The target was the putative ribosomal N-acetyltransferase YdaF from Alteromonadales.

Target sequence: MELIDFFNQRFADKVGVRWAIRVKSSGKLIGTCGFNSINLKMKNAGIGYELSSKYWGLGYACEAVNTIIQFAFSNDQPLGELYRIQGDIMIGNAASESVLKKLGFKEEGIRRSSGFWKNEFHDLKCFGLIKPEFKEI

Starting minibinder sequence: MRVRYDEKGYADLESDGNELINSPGLPRPARRAVFRELAVAFGIPASEIERLIDEYEANFAGEISFAEFLLRVQQ

The predicted pose of the binder on its target:
């Protein structure tokens, strides 16, 4: 089976790896999470997640993000070996920052004017997690 | 954590409280159904949902997730 080659093709096509988050108890979709970039040569990936504000503060994002990190760092997943995951947060997005901090990410600085949307540049606060630091919740 | 792969090699994941559905791997009609459900969850008025999905697919797919697109629209 060439699952690793299949996943590499998808990242080359900018498809990414993305999951819609469905809460089992209600059956509701509440947001998404995933990896918006994977660099297999350097063994790192960029993580993203977004939840409807109705579902903030209930632990759903933290559980979902923990799950995809477990997948990324597992030895038998087809993405290839990963050692580091980074996350970039809009300045002032305390909810997203709290998720990363709870999962053990460390703040690494501000990458100035590294985001661009609605015809405006934005600074991003950068976080990183390396595999030995990861503690499964 | 449980992992399930479909025929095309997409992985769905499962945790204690969540199912994680690989939406880019779905056929387009099913993927759009997921987008509609997400739009409802984010409070998008029903009259705007199809237009925003069309805009996302045309201009933003592959760059950001649909949920991230919705959050930016709502700002």
């Amino acid at each position: 089976m060439e699952l690793i080659d299949f996943f590499n093709q998808r990242f080359a096509d900018k498809v990414g790896v993305r999951w819609a988050i469905r809460v089992k108890s209600s059956g509701k979709l509440i947001g998404t999470c995933g990896f918006n970039s994977i660099n297999l040569k350097m063994k790192n990936a960029g993580i993203g997640y977004e939840l409807s504000s109705k579902y903030w503060g209930l632990g759903y994002a933290c559980e979902a993000v923990n799950t995809i990190i477990q997948f990324a760092f597992s030895n038998d997943q087809p993405l290839g070996e990963l050692y580091r995951i980074q996350g970039d947060i809009m300045i002032g997005n305390a909810a997203s920052e709290s998720v990363l901090k709870k999962l053990g990410f460390k703040e690494e600085g501000i990458r100035r004017s590294s985001g661009f949307w609605k015809n405006e540049f934005h600074d991003l606060k950068c976080f990183g997690l390396i595999k030995p630091e990861f503690k499964e919740i | 954590m449980r992992v399930r792969y479909d025929e095309k090699g997409y992985a769905d994941l499962e945790s204690d409280g969540n199912e994680l559905i690989n939406s880019p791997g779905l056929p387009r009609p099913a993927r759009r159904a997921v987008f509609r459900e997400l739009a409802v969850a984010f409070g998008i008025p029903a009259s705007e949902i199809e237009r925003l999905i069309d805009e996302y697919e045309a201009n933003f797919a592959g760059e950001i997730s649909f949920a991230e697109f919705l959050l930016r629209v709502q700002q």

Every structure and outcome here came from computed predictions, not from measurements.

## Mutant 1

The takeaway for M1->H + S23->D + F42->N was that predicted binding deteriorated sharply. In the parent, the starting design, M1 rested on target T67, Q70 and F71, S23 grazed target R18 and A20, and F42 lay against target G31, L51 and S52. The mutant could not be placed reliably on the target. Losing two nonpolar side chains may have mattered, but no edit was tested alone.

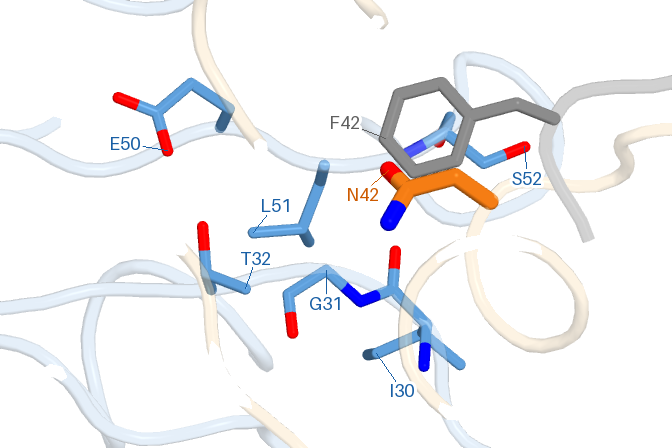
F42->N is laid onto the parent's pose near target G31, L51 and S52, with the old side chain gray, the new one orange and target residues blue. In every panel, a dashed line is a polar contact in that particular model; the description keeps to bonds found in a majority of the models.

## Mutant 2

Between the parent and the D16->S mutant, neither was the better predicted binder. Both versions of this loop residue hydrogen-bonded to target E63 through their backbone, which probably explains why the side chain mattered little. The parent stayed.

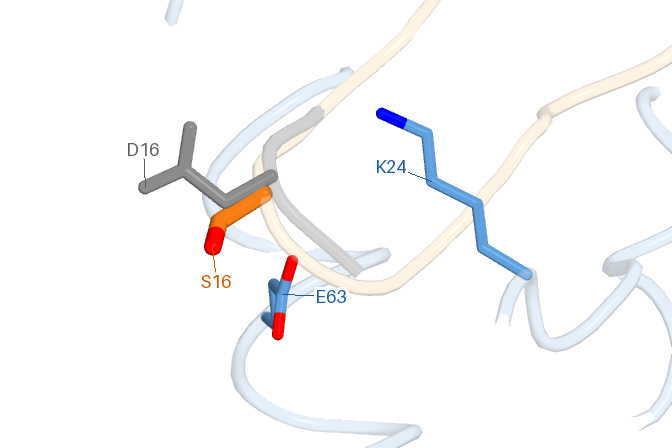
D16->S is shown with target K24 and E63.

## Mutant 3

For the G17->Y mutant, predicted affinity declined steeply. The parent's G17, in a loop between two strands, made backbone hydrogen bonds to target K24 and E63. No dependable pose emerged with tyrosine. Glycine can adopt backbone angles that other residues resist, and this turn may have needed that freedom.

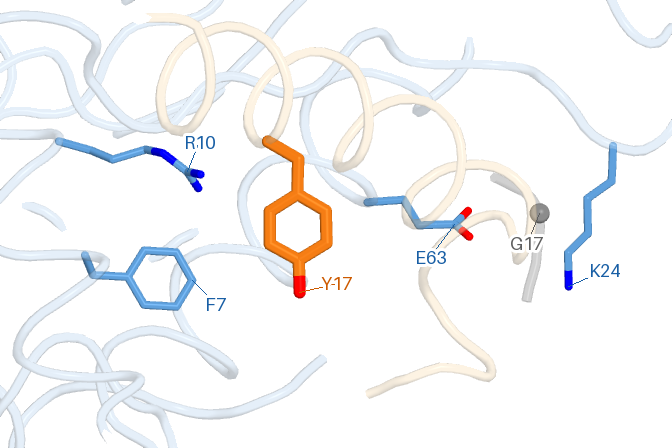
G17->Y is laid onto the parent's pose near target K24 and E63.

## Mutant 4

The verdict on E19->Q + E37->I + L71->V was much weaker predicted binding. In the parent, E19 paired its strand backbone with target R22 and touched K24. On the helices, E37 formed a salt bridge with target R22 and leaned on L29, while L71 met target E50. The mutant's placement was too uncertain to read new contacts or assign blame.

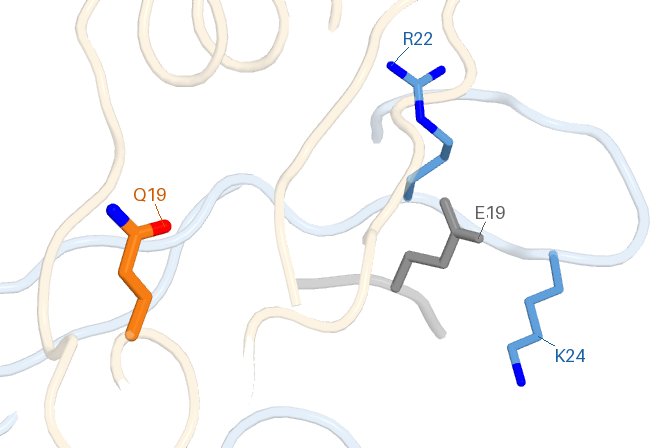
E19->Q is laid onto the parent's pose beside target R22 and K24.

## Mutant 5

Of the parent and the N18->I mutant, the better predicted binder was the mutant, by a wide margin. N18, on the binder's third strand, had touched target I21 and hydrogen-bonded to the backbone of Y60. Isoleucine gave up that bond but nestled among target I21, R22, Y60, E63 and A64, with a backbone hydrogen bond to E63. Binder L20 lost touch with target A64.

Isoleucine suits strands, and its branched hydrocarbon probably filled this partly nonpolar site better than an amide could. This mutant became the parent.

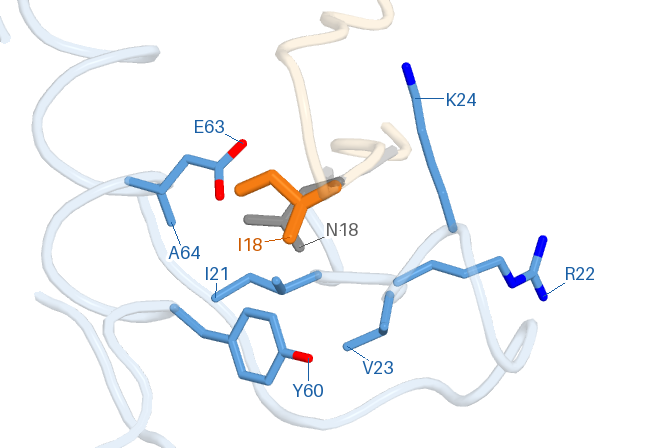
N18->I is shown among target I21, R22, Y60, E63 and A64.

## Mutant 6

With L13->P + G17->D + A41->E, predicted affinity fell far below the parent's. Strand residue L13 had lain against target W19, T67, I68 and F71. Proline, which fits strands poorly, no longer reached I68. D17 kept glycine's backbone bonds but set a negative charge beside target E63. E41, in the first helix, reached target S52, K54 and Y55, while binder E14 lost its salt bridge to target K24. The first two edits were plausible liabilities, though neither was isolated.

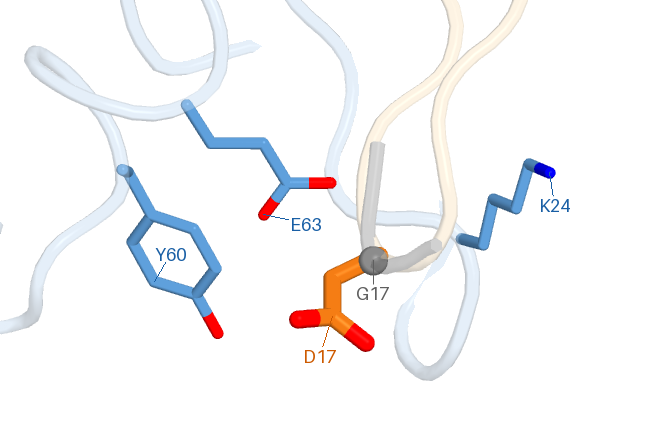
G17->D is shown with target K24, Y60 and E63.

## Mutant 7

The takeaway for A41->E alone was that predicted binding held steady. Alanine had offered a backbone hydrogen bond to target S52. Glutamate also bonded to S52 and lay against S52 and Y55, without evident benefit. The parent stayed, and the result pointed to the other edits as the source of mutant 6's loss.

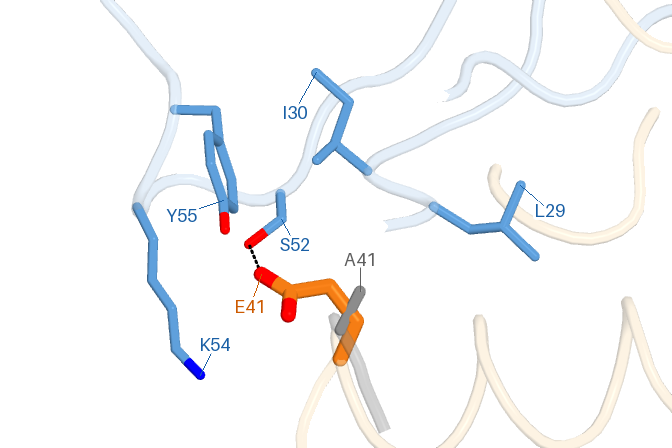
A41->E is shown with target S52, K54 and Y55.

## Mutant 8

Set against the parent, S23->I + P24->E + A41->E was much the better predicted binder. In the loop after the third strand, S23 had only brushed target R18. I23 made a backbone-to-backbone hydrogen bond with it and covered target R18, W19 and A20. P24 had simply rested on R18, whereas E24 added a salt bridge, a hydrogen bond to R18's backbone and contact with target V17. E41 met target S52 and Y55 and formed salt bridges with K28 and K54.

Since A41->E alone had been neutral, the loop edits probably drove the gain by gripping more of the target's strand, although E41 might have helped in this setting. All three edits passed into the new parent.

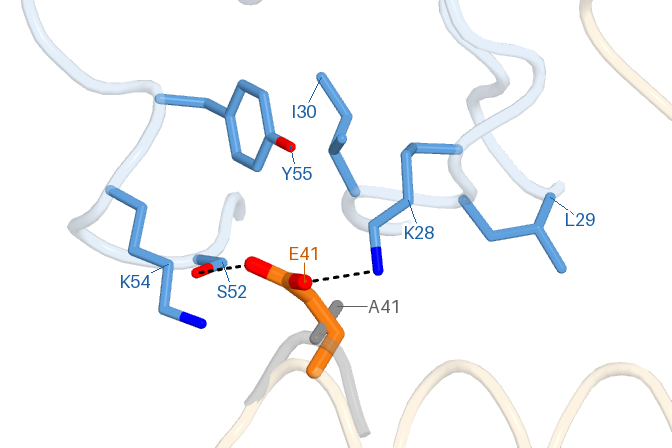
A41->E is shown with target K28, S52, K54 and Y55.

## Mutant 9

For I23->T + E63->N + F66->I, predicted affinity was little changed. T23 kept the backbone pairing with target R18 and added a hydrogen bond to that backbone, perhaps offsetting its reduced packing, now confined to target A20. Binder residue 63 went from grazing target R18 and N36 to a backbone hydrogen bond with R18. Residue 66 hardly met target T32 in either form. The parent was retained.

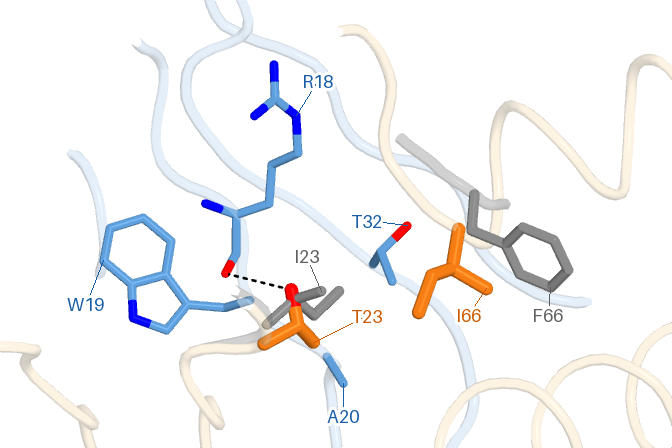
I23->T and F66->I are shown with target R18, W19, A20 and T32.

## Mutant 10

The result of E19->P + I23->V + E24->P was a large loss of predicted binding. P19 kept a backbone bond to target R22 but lost the salt bridge. V23 still paired with target R18 but no longer packed against it. P24 touched target V15 and R18 without glutamate's polar bonds. Proline has no backbone NH and restricts the chain, so either proline may have strained the pairing with the target.

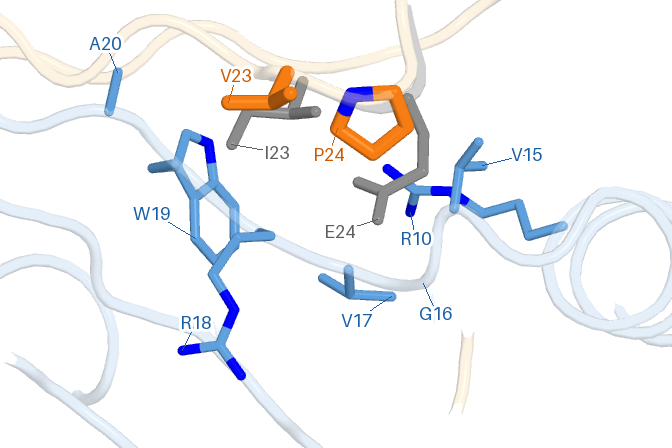
E24->P and I23->V are shown with target V15, R18, W19 and A20.

## Mutant 11

Of the parent and Y10->L + E14->G + V34->S, the better predicted binder was plainly the parent. Y10 had touched target F11, whereas leucine found no lasting partner. G14 lost glutamate's packing and salt bridge with target K24, and S34 only skimmed target L29, where valine had rested. Each edit shrank a side chain and gave up contact, so the cost may have been shared.

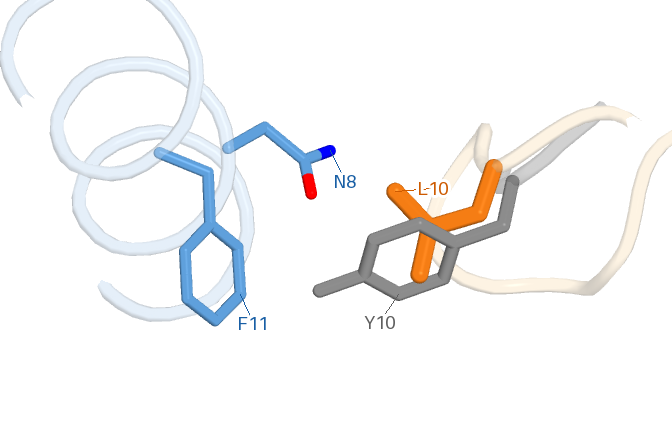
Y10->L is shown with target N8 and F11.

## Mutant 12

For the I23->Y mutant, predicted affinity held about level. Tyrosine still covered target R18, W19 and A20 and also reached T32, but the backbone bond to R18 disappeared. Broader packing may have compensated, much as extra hydrogen bonding seemed to for threonine. The parent kept I23.

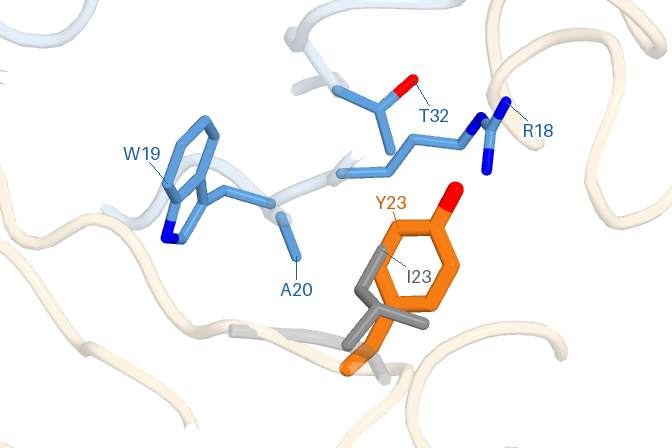
I23->Y is shown with target R18, W19, A20 and T32.

## Mutant 13

The takeaway for L13->K + E24->V + Q75->H was that predicted binding deteriorated badly. K13 retained only target F71 from leucine's site, and binder M1 lost its hold on target T67, Q70 and F71. V24 touched target F11, V17 and R18 but lacked glutamate's polar bonds. At the binder's C-terminus, H75 kept a backbone bond to target K118 but lost the hydrogen bond to W117. A charge in a largely nonpolar site was a likely cost, though not separately tested.

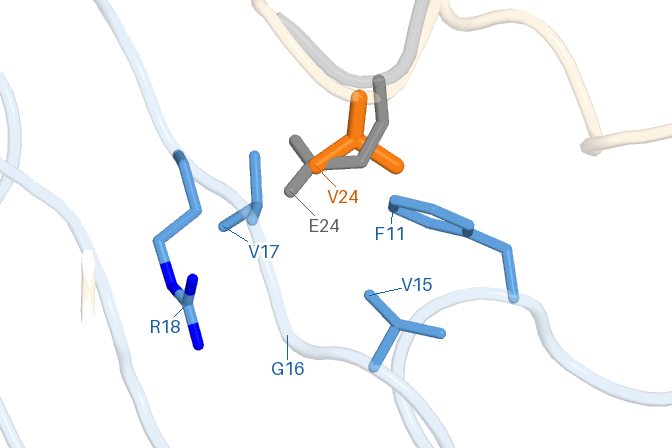
E24->V is shown with target F11, V17 and R18.

## Mutant 14

Between the parent and R72->E, predicted binding favored neither. R72, in the third helix, had leaned on target W117, while glutamate made no consistent contact. The salt bridges from binder E24 to target R18 and from binder E41 to target K28 also vanished, suggesting that none of these contacts was essential. The parent stayed.

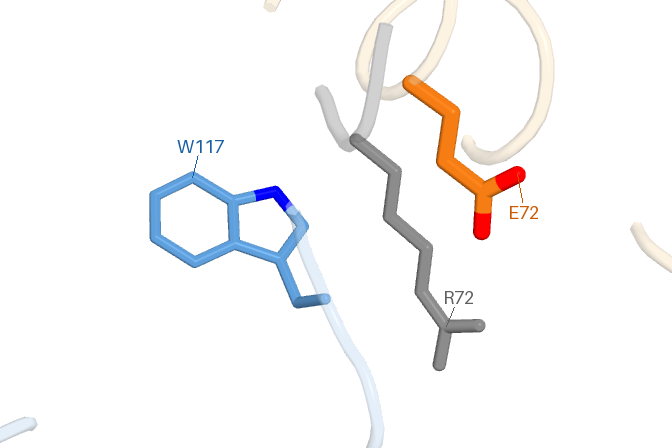
R72->E is shown with target W117.

## Mutant 15

For the E37->W mutant, predicted affinity dropped heavily. In this parent, E37 rested on target L29 and hydrogen-bonded to its backbone. Tryptophan touched target L29 and I30 but lost that bond, and binder L20 parted from target C33. The two salt bridges lost in mutant 14 went too, but that had been harmless there. More likely, the site needed glutamate's hydrogen bond or accommodated the large ring poorly.

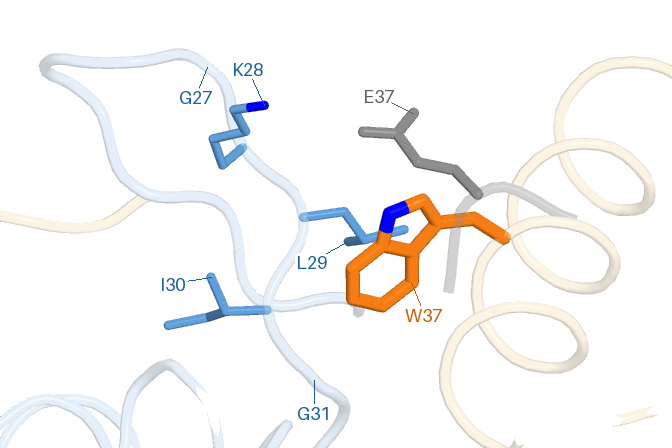
E37->W is shown with target K28, L29 and I30.

## Mutant 16

The verdict on L13->H + E37->V + S65->L was far weaker predicted binding. H13 lost target I68, and binder M1, V3 and A11 all slipped off target F71. V37 touched target L29 without bonding to its backbone. In the loop before the third helix, L65 traded serine's hydrogen bond to target T32 for packing on T32, C33 and G48, while still touching R18. The losses at 13 and 37 echoed earlier mutants, so leucine's own effect remained unclear.

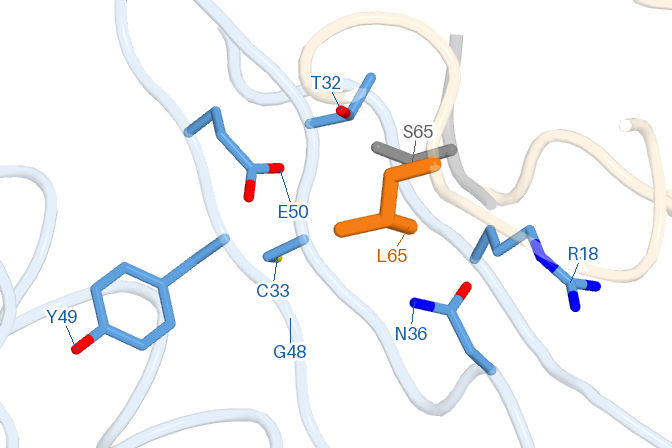
S65->L is shown with target R18, T32, C33 and G48.

## Mutant 17

Compared with E19->D + E37->F + E68->K, the parent was clearly the better predicted binder. The shorter D19 kept its backbone pairing with target R22 but lost the salt bridge. F37 spread over target L29, I30 and G31 without the hydrogen bond to L29. K68 removed a like-charge clash with target E50 and touched N36 instead. Any benefit from that was apparently outweighed.

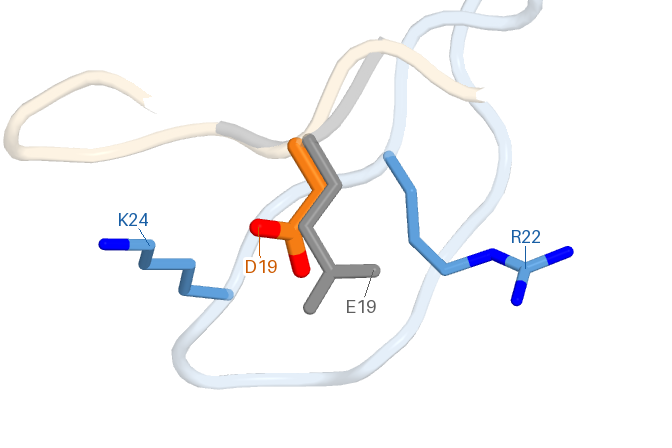
E19->D is shown with target R22 and K24.

## What the predictions favored

The best design was mutant 8, carrying N18->I + S23->I + P24->E + A41->E. Its interface was confidently modelled, and its predicted binding far exceeded that of the start.

Final sequence: MRVRYDEKGYADLESDGIELINIEGLPRPARRAVFRELAVEFGIPASEIERLIDEYEANFAGEISFAEFLLRVQQ

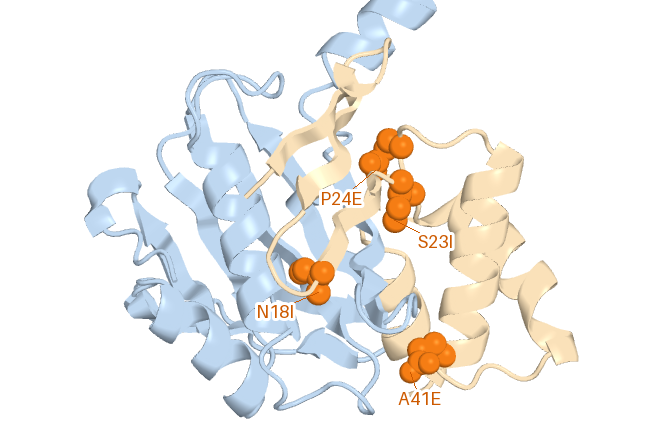
The whole final complex is shown with the target pale blue, the binder pale orange and the side chains that differ from the start as orange spheres.

The predictions favored a binder that paired its backbone along target R18 to K24 and set nonpolar side chains beside that pairing. Isoleucine at binder position 18, against target I21, Y60 and A64, was the clearest single gain. I23 with E24 appeared to extend the grip around target R18, and position 23 also accepted tyrosine or, alongside other edits, threonine. Leucine at 13, against target W19, I68 and F71, seemed worth keeping, as did F42 and the glutamates at 14, 19 and 24, although these were changed only in combinations.

Glycine at 17 and glutamate at 37 had direct support, since a bulky aromatic at either position was very costly alone. Positions 16, 41 and 72 tolerated the substitutions tried. The predictions argued against proline in the contacting strands, polar residues at 13, a negative charge beside target E63, and trading E37's hydrogen bond for nonpolar bulk.